Minibinder mutations against a Myroides beta-lactamase

The surface covered by the binder was a stretch of strands and loops on a beta-lactamase from Myroides, mixing aromatic, acidic and small polar residues, with helices at its margins. All structures and binding effects described here were predicted by computation, and none was measured experimentally.

Target sequence: MYKFLSSILLLASTTFVFAQSKPLKVEKLQDNIYVYITYQMYNGVEYSSNALYIVTDEGAILIDTPWDKEQNDPLVEHIRKQHNKEVKWVITTHFHEDRSGGLDYFRKAGAETYTYALTNEILKNRNEPQAEFTFGKEKHFTFGKEEIVVYFLGEGHSKDNTVVWFPKEKVLYGGCLIKSAEATDIGYIGDGNTDAWPATIKAVKSKFKQAKTVIPGHDNWNQSGHIENTERILSAYNAQKVKNNKQI

Starting binder, 71 residues: SESEVKQAYKIFKRFGNSAKMVELAKQLFEESPKMGEAEREALKELIEDMLEMGPLNPEQRKELEKMLKEL

In silico complex, binder last:
């Protein structure tokens, strides 16, 4: 009788580990650019994070790292299997775990790792793994034949958030600075600056008028209107902040 | 493995005071009588951070304040 109860307890333990994982999803954006999506799961609800990889003749470029670190190995194996390439370069767009959490993993896997200088300063002060190399507010990369420009245009979601521009493809990777067109709230701002974010979004909008595609940090990426919805949500957030302060 | 409150805190740290997050805090509060002292204390901390981060609409704020008071 008690042996059967012990077996049930062991099964319950394994069930908890299984329930915490969802495989990454890969979707082709265009040509050699792919969106990869990783998840955090809680109580049957999934929360997604968008990132990119780009296939070149010399290897793959990663823009941000998996949110779920258990997807680091599957991502590397997917790129090997589907494209016969190694991850050679990693760029992260701010210090949060869903962006920079895999820096040490990919460095140990043989990739060169890059981030904004302020991002590394924040990671250092938090005793978290840093990128090997840093860049200033505007950095032009050429990896194989792929041209990439990374910009810091101001504080927003975080104090260090950068965006990634693909001038040939006319793709803007907004990361967490840009909310999805379906988002209804501004999200976590504990490390951000909602007073500066409106000006940062205006700078993004002005600089990237030629963008054909914009990729938000979370939720459905395959829509238009991400920048505009970010402006609307941010305006509503700031208006509600004023209203809440009056009621204190 | 992680406690329910610790998993909820990870969601909060990524999505803030979303409608999903407020509902999650309410569900955890309803479960709080069955929680151990350490997990109830973690829930208090989560709700305090949610109230501090704002904005919440007035009804959401009042609900969270009531939950915190009862914990």
């Amino acid at each position: 009788m008690y042996k059967f109860l012990s077996s049930i307890l062991l099964l319950a333990s394994t069930t908890f580990v299984f329930a915490q994982s969802k495989p990454l999803k890969v979707e082709k954006l265009q040509d050699n650019i792919y969106v990869y999506i990783t998840y955090q799961m809680y109580n049957g609800v999934e929360y997604s994070s968008n990132a990119l990889y780009i296939v070149t003749d010399e290897g793959a470029i990663l823009i941000d790292t998996p949110w779920d670190k258990e997807q680091n190995d599957p991502l590397v194996e997917h790129i090997r299997k589907q494209h016969n390439k190694e991850v050679k370069w990693v760029i992260t767009t701010h210090f949060h775990e869903d962006r920079s959490g895999g820096l040490d993993y990919f460095r140990k896997a043989g990739a060169e790792t890059y981030t904004y200088a302020l991002t590394n300063e924040i990671l250092k002060n938090r005793n978290e793994p840093q990128a090997e190399f840093t860049f200033g507010k505007e950095k032009h990369f050429t990896f194989g034949k792929e041209e990439i420009v990374v910009y810091f245009l101001g504080e927003g979601h975080s104090k260090d958030n950068t965006v990634v521009w693909f001038p040939k493809e006319k793709v803007l990777y907004g990361g967490c600075l840009i909310k999805s067109a379906e988002a209804t709230d501004i999200g976590y701002i504990g490390d951000g600056n909602t007073d500066a974010w409106p000006a940062t979004i205006k700078a993004v909008k002005s600089k990237f008028k030629q963008a054909k595609t914009v990729i938000p940090g979370h939720d459905n990426w395959n829509q238009s209107g991400h920048i505009e919805n970010t402006e609307r949500i941010l305006s509503a957030y700031n208006a509600q902040k004023v209203k809440n302060n009056k009621q204190i | 493995s992680e406690s329910e409150v610790k998993q909820a805190y990870k969601i909060f740290k990524r999505f803030g005071n979303s409608a999903k997050m407020v509902e999650l805090a309410k569900q955890l509060f309803e479960e709080s009588p069955k929680m151990g002292e350490a997990e109830r204390e973690a829930l208090k901390e989560l709700i305090e951070d949610m109230l501090e981060m704002g904005p919440l609409n007035p009804e959401q704020r009042k609900e969270l304040e009531k939950m915190l008071k009862e914990l």

The starting binder could not be placed reliably on the target. Each mutant was built on the working design, the best so far, and compared with it. All mutations were in the binder, and target residues are labelled as such.

E2->R, Q7->R and K13->V in helix 1, with F15->N in the following loop, were predicted to be deleterious. Neither parent nor mutant had a dependable pose, so contacts offered no explanation. The starting binder remained the working design.

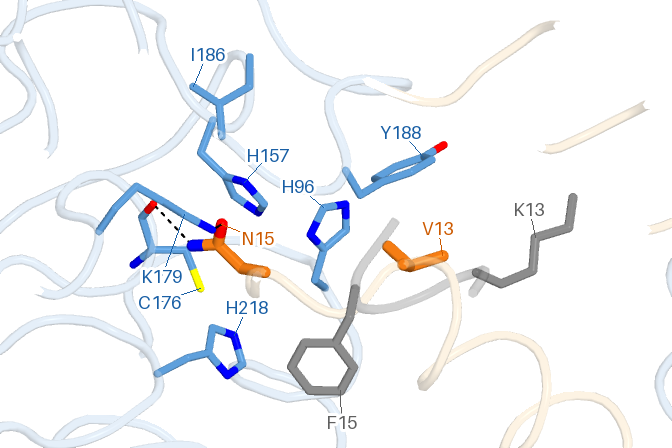
F15->N and K13->V near target H96, Y188 and H218, with the old binder overlaid on the new pose, old side chains gray, new ones orange and target residues blue. Each close-up shows one of several predicted models, with close polar atoms joined by dashes; the text follows the consensus of the predictions, so the two can differ.

E4->A in helix 1 and P55->K in the loop after helix 3 left predicted binding essentially unchanged. The pair made the binder more positive, but its placement stayed uncertain, and neither mutation was kept.

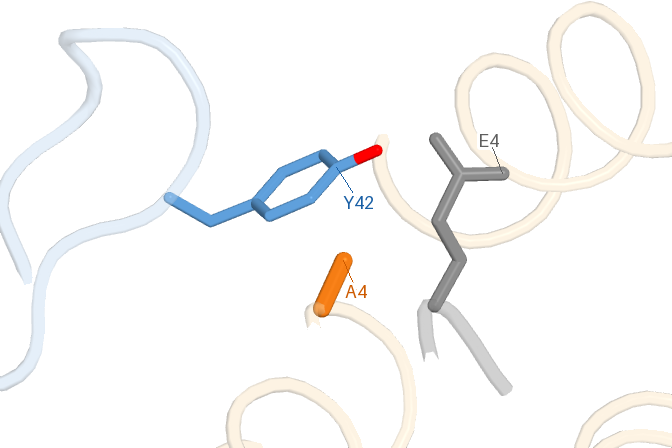
E4->A beside target Y42.

With I11->F in helix 1, S18->Q in the adjoining loop and L24->D in helix 2, predicted binding was reduced. Aspartate is generally a poor substitute for a helical leucine, but without a trustworthy pose the cause remained open. The set was dropped.

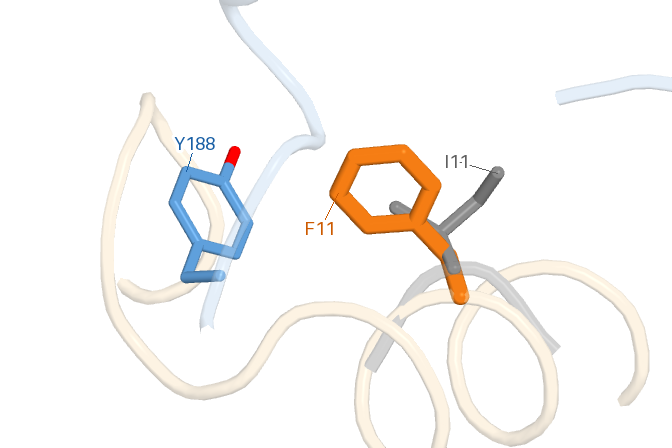
I11->F near target Y188, with the old binder overlaid on the new pose.

K13->R alone was predicted to be beneficial. The binder now had a credible placement, with R13 grazing target Y188. Arginine retains the charge of lysine and adds a flat group suited to aromatic rings, although so light a contact explained the gain only in part. This became the working design.

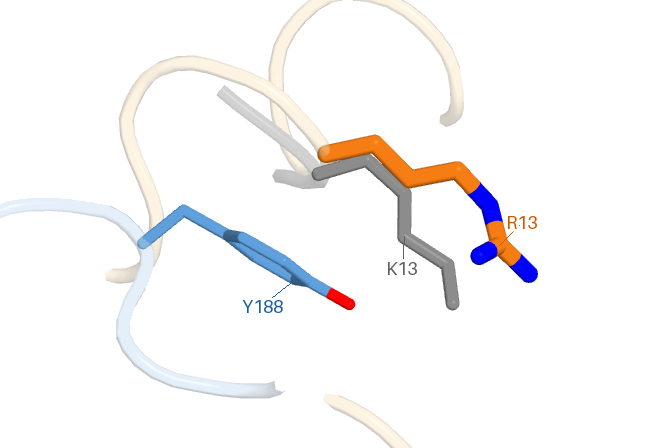
K13->R beside target Y188.

E2->A in helix 1 and N17->D in the loop after it together improved predicted binding. Position 2 made no lasting contact either way. N17 had brushed target D185 and G187, whereas D17 sat near the like charge of target D185, hardly an obvious advantage. The gain may have come from neighbors: binder R14 formed a backbone hydrogen bond to target H218, and binder S18 bonded to target D185 through backbone and side chain. Contacts with target W67, V45 and I189 were lost. Both mutations were carried forward.

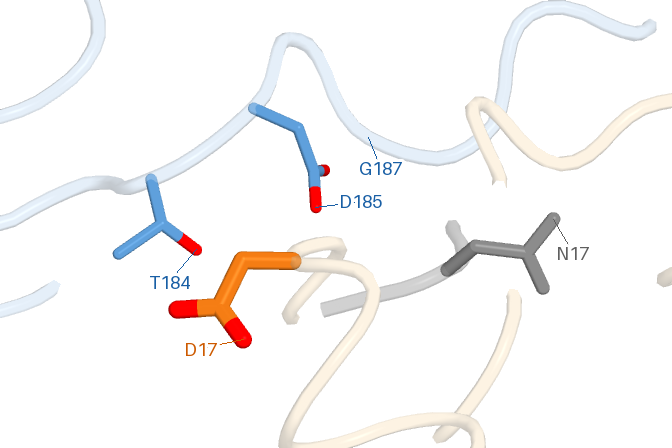
N17->D near target T184, D185 and G187, with the old binder overlaid on the new pose.

The combination Q7->I, R13->Y, S18->T and K20->G was predicted to be strongly deleterious, and the pose became unreliable. In the working design, Q7 hydrogen-bonded to the backbone of target M41, while R13 lay against target Y188, hydrogen-bonded to it and formed a salt bridge with target D191. Isoleucine could not supply the former bond, nor tyrosine the salt bridge. Threonine added branching beside target D185, and glycine may have loosened helix 2. The causes could not be separated, and the mutant was discarded.

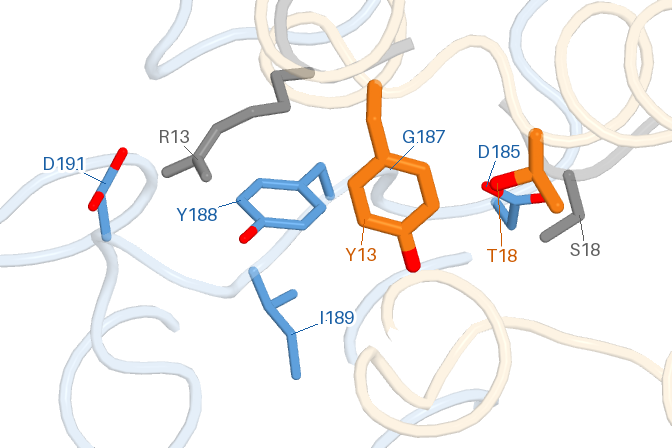
R13->Y and S18->T overlaid on the earlier pose, near target D185, Y188 and D191.

For Q7->M, I11->R, F15->M and P55->E, predicted binding was greatly reduced. No convincing placement survived. I11 had nestled against target Q40, Y42 and Y47, a largely aromatic patch that probably suited a compact hydrophobic residue better than arginine. Methionine removed the polar group at 7 and the ring that met target Y47 at 15, while E55 brought an acid toward target D185. None was retained.

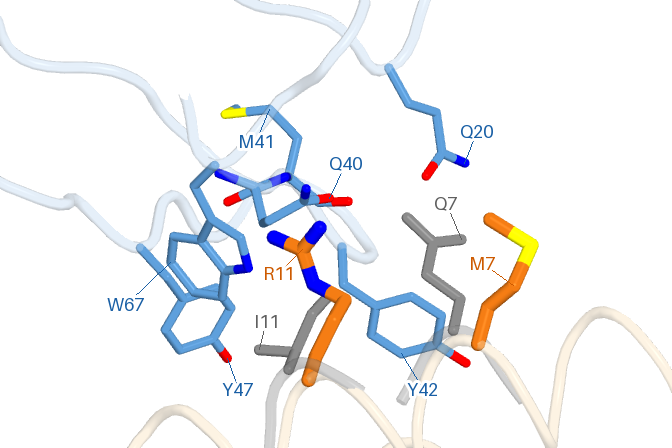
I11->R and Q7->M overlaid on the earlier pose, near target Q40, M41, Y42 and Y47.

P55->R by itself was predicted to be highly deleterious. Proline had rested against target D185, G187 and Y237, and with arginine the binder could no longer be placed with confidence. A long side chain may not have fitted so close to the target loop, despite the attractive charge. The earlier neutral result with lysine had come when there was no defined pose to disrupt. Proline stayed.

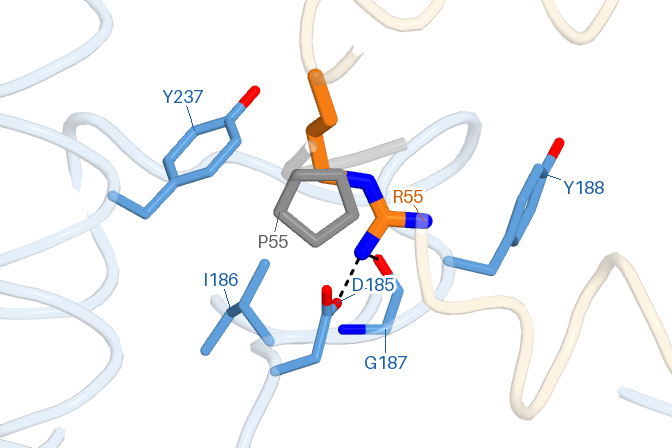
P55->R beside target D185, I186, G187 and Y237.

L28->Y in helix 2 sharply reduced predicted binding and left the pose uncertain. Leucine had only skimmed target Y42, too little to account for the loss. The larger ring may have disturbed the binder's own helix packing. It was rejected.

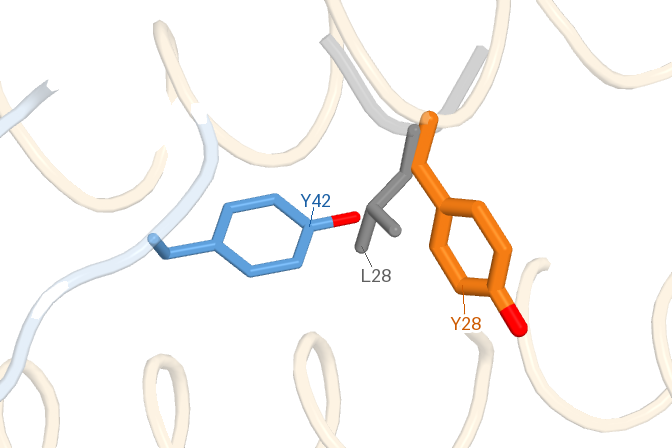
L28->Y overlaid on the earlier pose, near target Y42.

F15->N, now on its own, was predicted to be beneficial. Phenylalanine had leaned on target Y47. Asparagine kept that contact, reached target W67 and H218, and hydrogen-bonded to target D219 and the backbone of target S48. A small amide apparently suited this partly polar site. Binder D17 also gained a hydrogen bond to target T184. The mutation entered the working design, although it had earlier belonged to an unfavorable set.

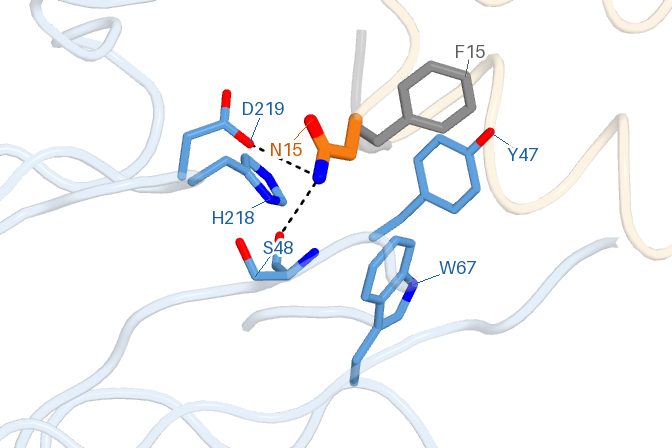
F15->N among target Y47, S48, W67, H218 and D219.

Predicted binding was reduced by K10->R and R14->A in helix 1 combined with A19->L and K20->L in helix 2. R14 had lain along target W67, H96, E97 and D98, forming a salt bridge with E97. Alanine kept the backbone bond to target H218 but lost target H96 and E97. R10 took over the salt bridge, giving up that of K10 with target D68, while the leucines added little. Binder N15 also lost its hold on target Y47, S48 and W67. Shortening R14 was a plausible cause, though not an isolated one. The set was dropped.

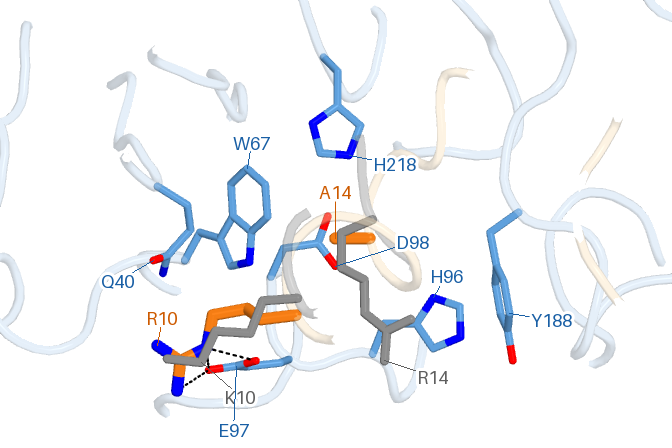
R14->A and K10->R near target Q40, W67, H96, E97 and D98.

V5->I in helix 1 was predicted to be neutral. Neither side chain engaged the target persistently, so the extra carbon had no evident partner there. Valine was kept.

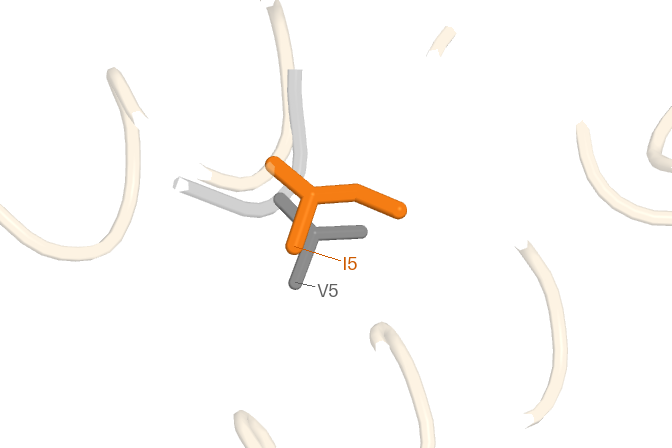
V5->I, with no target residue close enough to be drawn.

S18->E with L28->M was predicted to be severely deleterious. The pose was no longer dependable. Glutamate replaced a hydroxyl that hydrogen-bonded to target D185 with a negative charge that would be expected to repel it. Position 28 had already proved sensitive to tyrosine, however, so methionine may have contributed. Both were discarded.

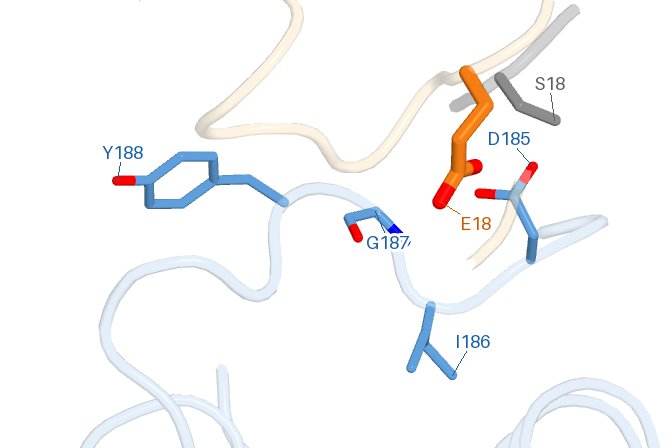
S18->E overlaid on the earlier pose, near target D185, G187 and Y188.

A8->I, L24->V and M53->N, in helices 1, 2 and 3 respectively, improved predicted binding. Isoleucine reached target Y42, which alanine had not, while binder Q7 and I11 ceased to rest on that ring. V24 still touched it. N53, like methionine, lay against target Y188 and G190 and made a backbone-to-backbone hydrogen bond with target I189. Redistributed hydrophobic contact around target Y42 may have helped, but no mutation could be credited alone. All were carried forward.

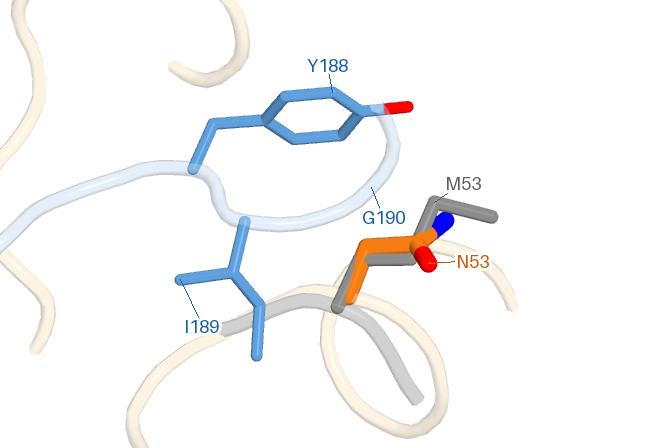
M53->N beside target Y188, I189 and G190.

M21->P greatly reduced predicted binding, leaving no reliable pose. Methionine had covered target Y47 from helix 2. Proline lacks both its reach and a backbone NH, so it probably sacrificed the contact and may have distorted the helix. Methionine was retained.

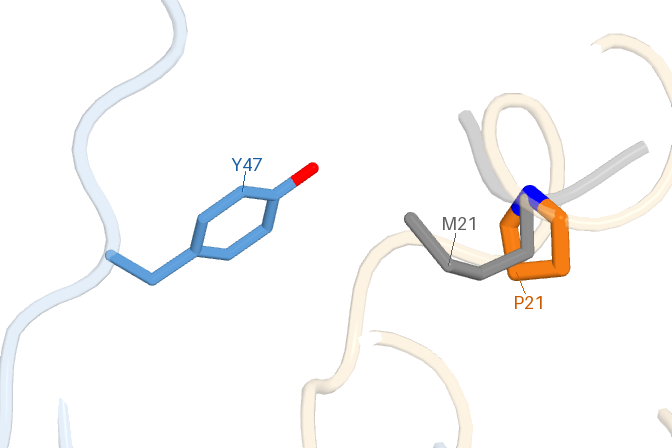
M21->P beside target Y47.

K10->R, N15->H and S18->N were together predicted to be strongly deleterious. The binder shifted. H15 bonded to target D98 and kept target W67, but abandoned target Y47, S48, H218 and D219. R10 traded the contact of lysine with target Q40 for a salt bridge to target E97, while binder R14 lost target W67 and E97, and binder I11 lost target Y47. N18 preserved the bonds to target D185. The new polar contacts seemingly came at the cost of a better overall fit, and the mutant was set aside.

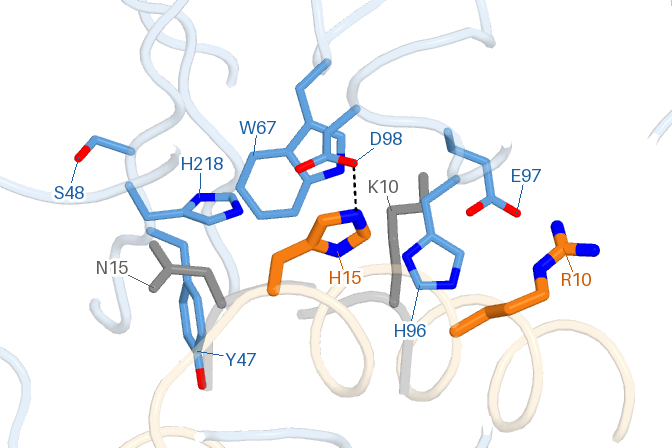
N15->H and K10->R near target Y47, W67, E97 and D98.

With R14->T in helix 1 and D49->Y and N53->Q in helix 3, predicted binding was much reduced. The pose moved here too. Threonine still touched target W67 and D98, but lost target H96, the salt bridge to target E97 and the backbone bond to target H218. Binder N15 lost its bonds to target S48 and D219, gaining one to target K179. Y49 engaged target Y188 more fully than aspartate had, and Q53 bonded to the backbone of target G190, apparently without compensating. The working design stood.

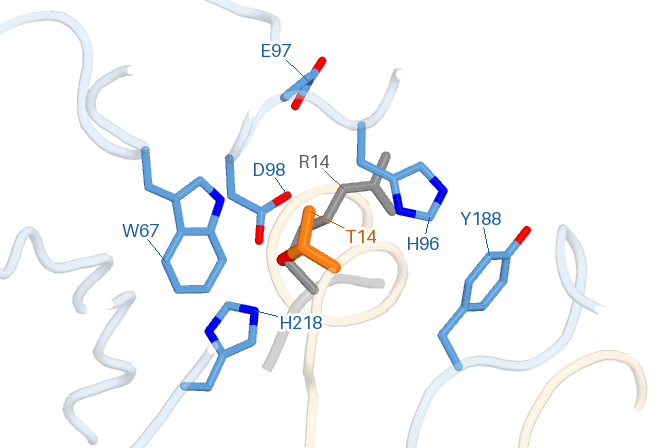
R14->T near target W67, H96, E97, D98 and H218.

Q7->K, S18->N, E31->Q and P55->G were predicted to be beneficial as a group. Proline had rested on the target surface, whereas G55 formed backbone-to-backbone hydrogen bonds with target I186 and G187. Glycine offers the NH that proline lacks, without the bulk of arginine, which may have allowed this close approach. K7 kept a bond to target Q40 but lost that to target M41, N18 held target D185 through its backbone only, and position 31 stayed clear of the target. Binder I11 regained target Y42 and binder G16 bonded to target K179, while binder N15 lost target S48, W67 and H218. The mutations were kept together, their separate effects unresolved.

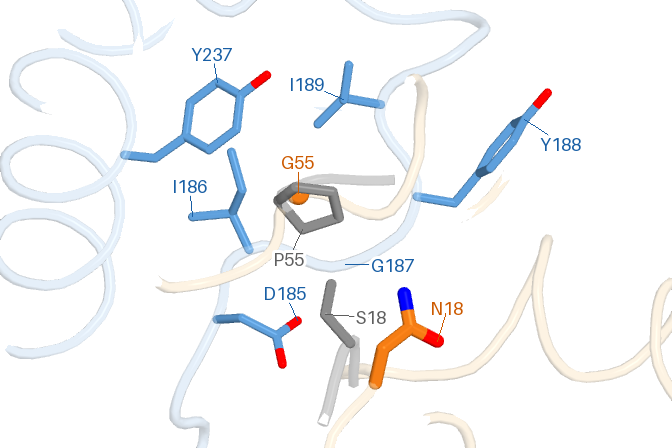
P55->G and S18->N near target D185, I186, G187 and Y237.

That mutant was the best overall. It had a confidently modelled interface, and its predicted binding was far better than that of the starting binder.

Final binder: SASEVKKIYKIFRRNGDNAKMVEVAKQLFEQSPKMGEAEREALKELIEDMLENGGLNPEQRKELEKMLKEL

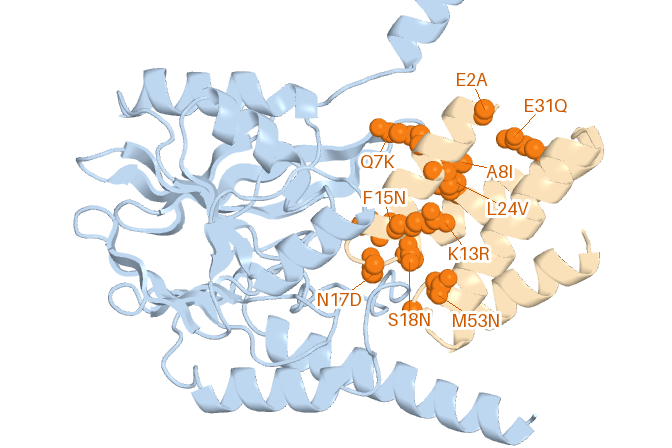
The whole final complex, with the target pale blue, the binder pale orange and side chains that differ from the start as orange spheres.

The predictions favored hydrophobic binder residues at 8, 11, 21 and 24 over target Y42 and Y47, and arginine at 13 against target Y188. They also favored arginine at 14, spanning target W67, H96, E97 and D98, although it was only ever replaced alongside other mutations. Asparagine was preferred to phenylalanine at 15, even though its hydrogen bonds did not persist. Along the target loop from T184 to G190, the favored designs relied heavily on backbone hydrogen bonds, with aspartate at 17, a small neutral polar residue at 18, asparagine at 53 and glycine at 55.

The clearest things to avoid, each predicted to be deleterious alone, were proline at 21, tyrosine at 28 and arginine at 55. Mutants with a short side chain at 14, glutamate at 18, or arginine at 10 or 11 were also disfavored, though only in combinations. Overall, the predictions favored covering the target's tyrosines, pairing with its E97 and leaving room for close backbone contact with its loop.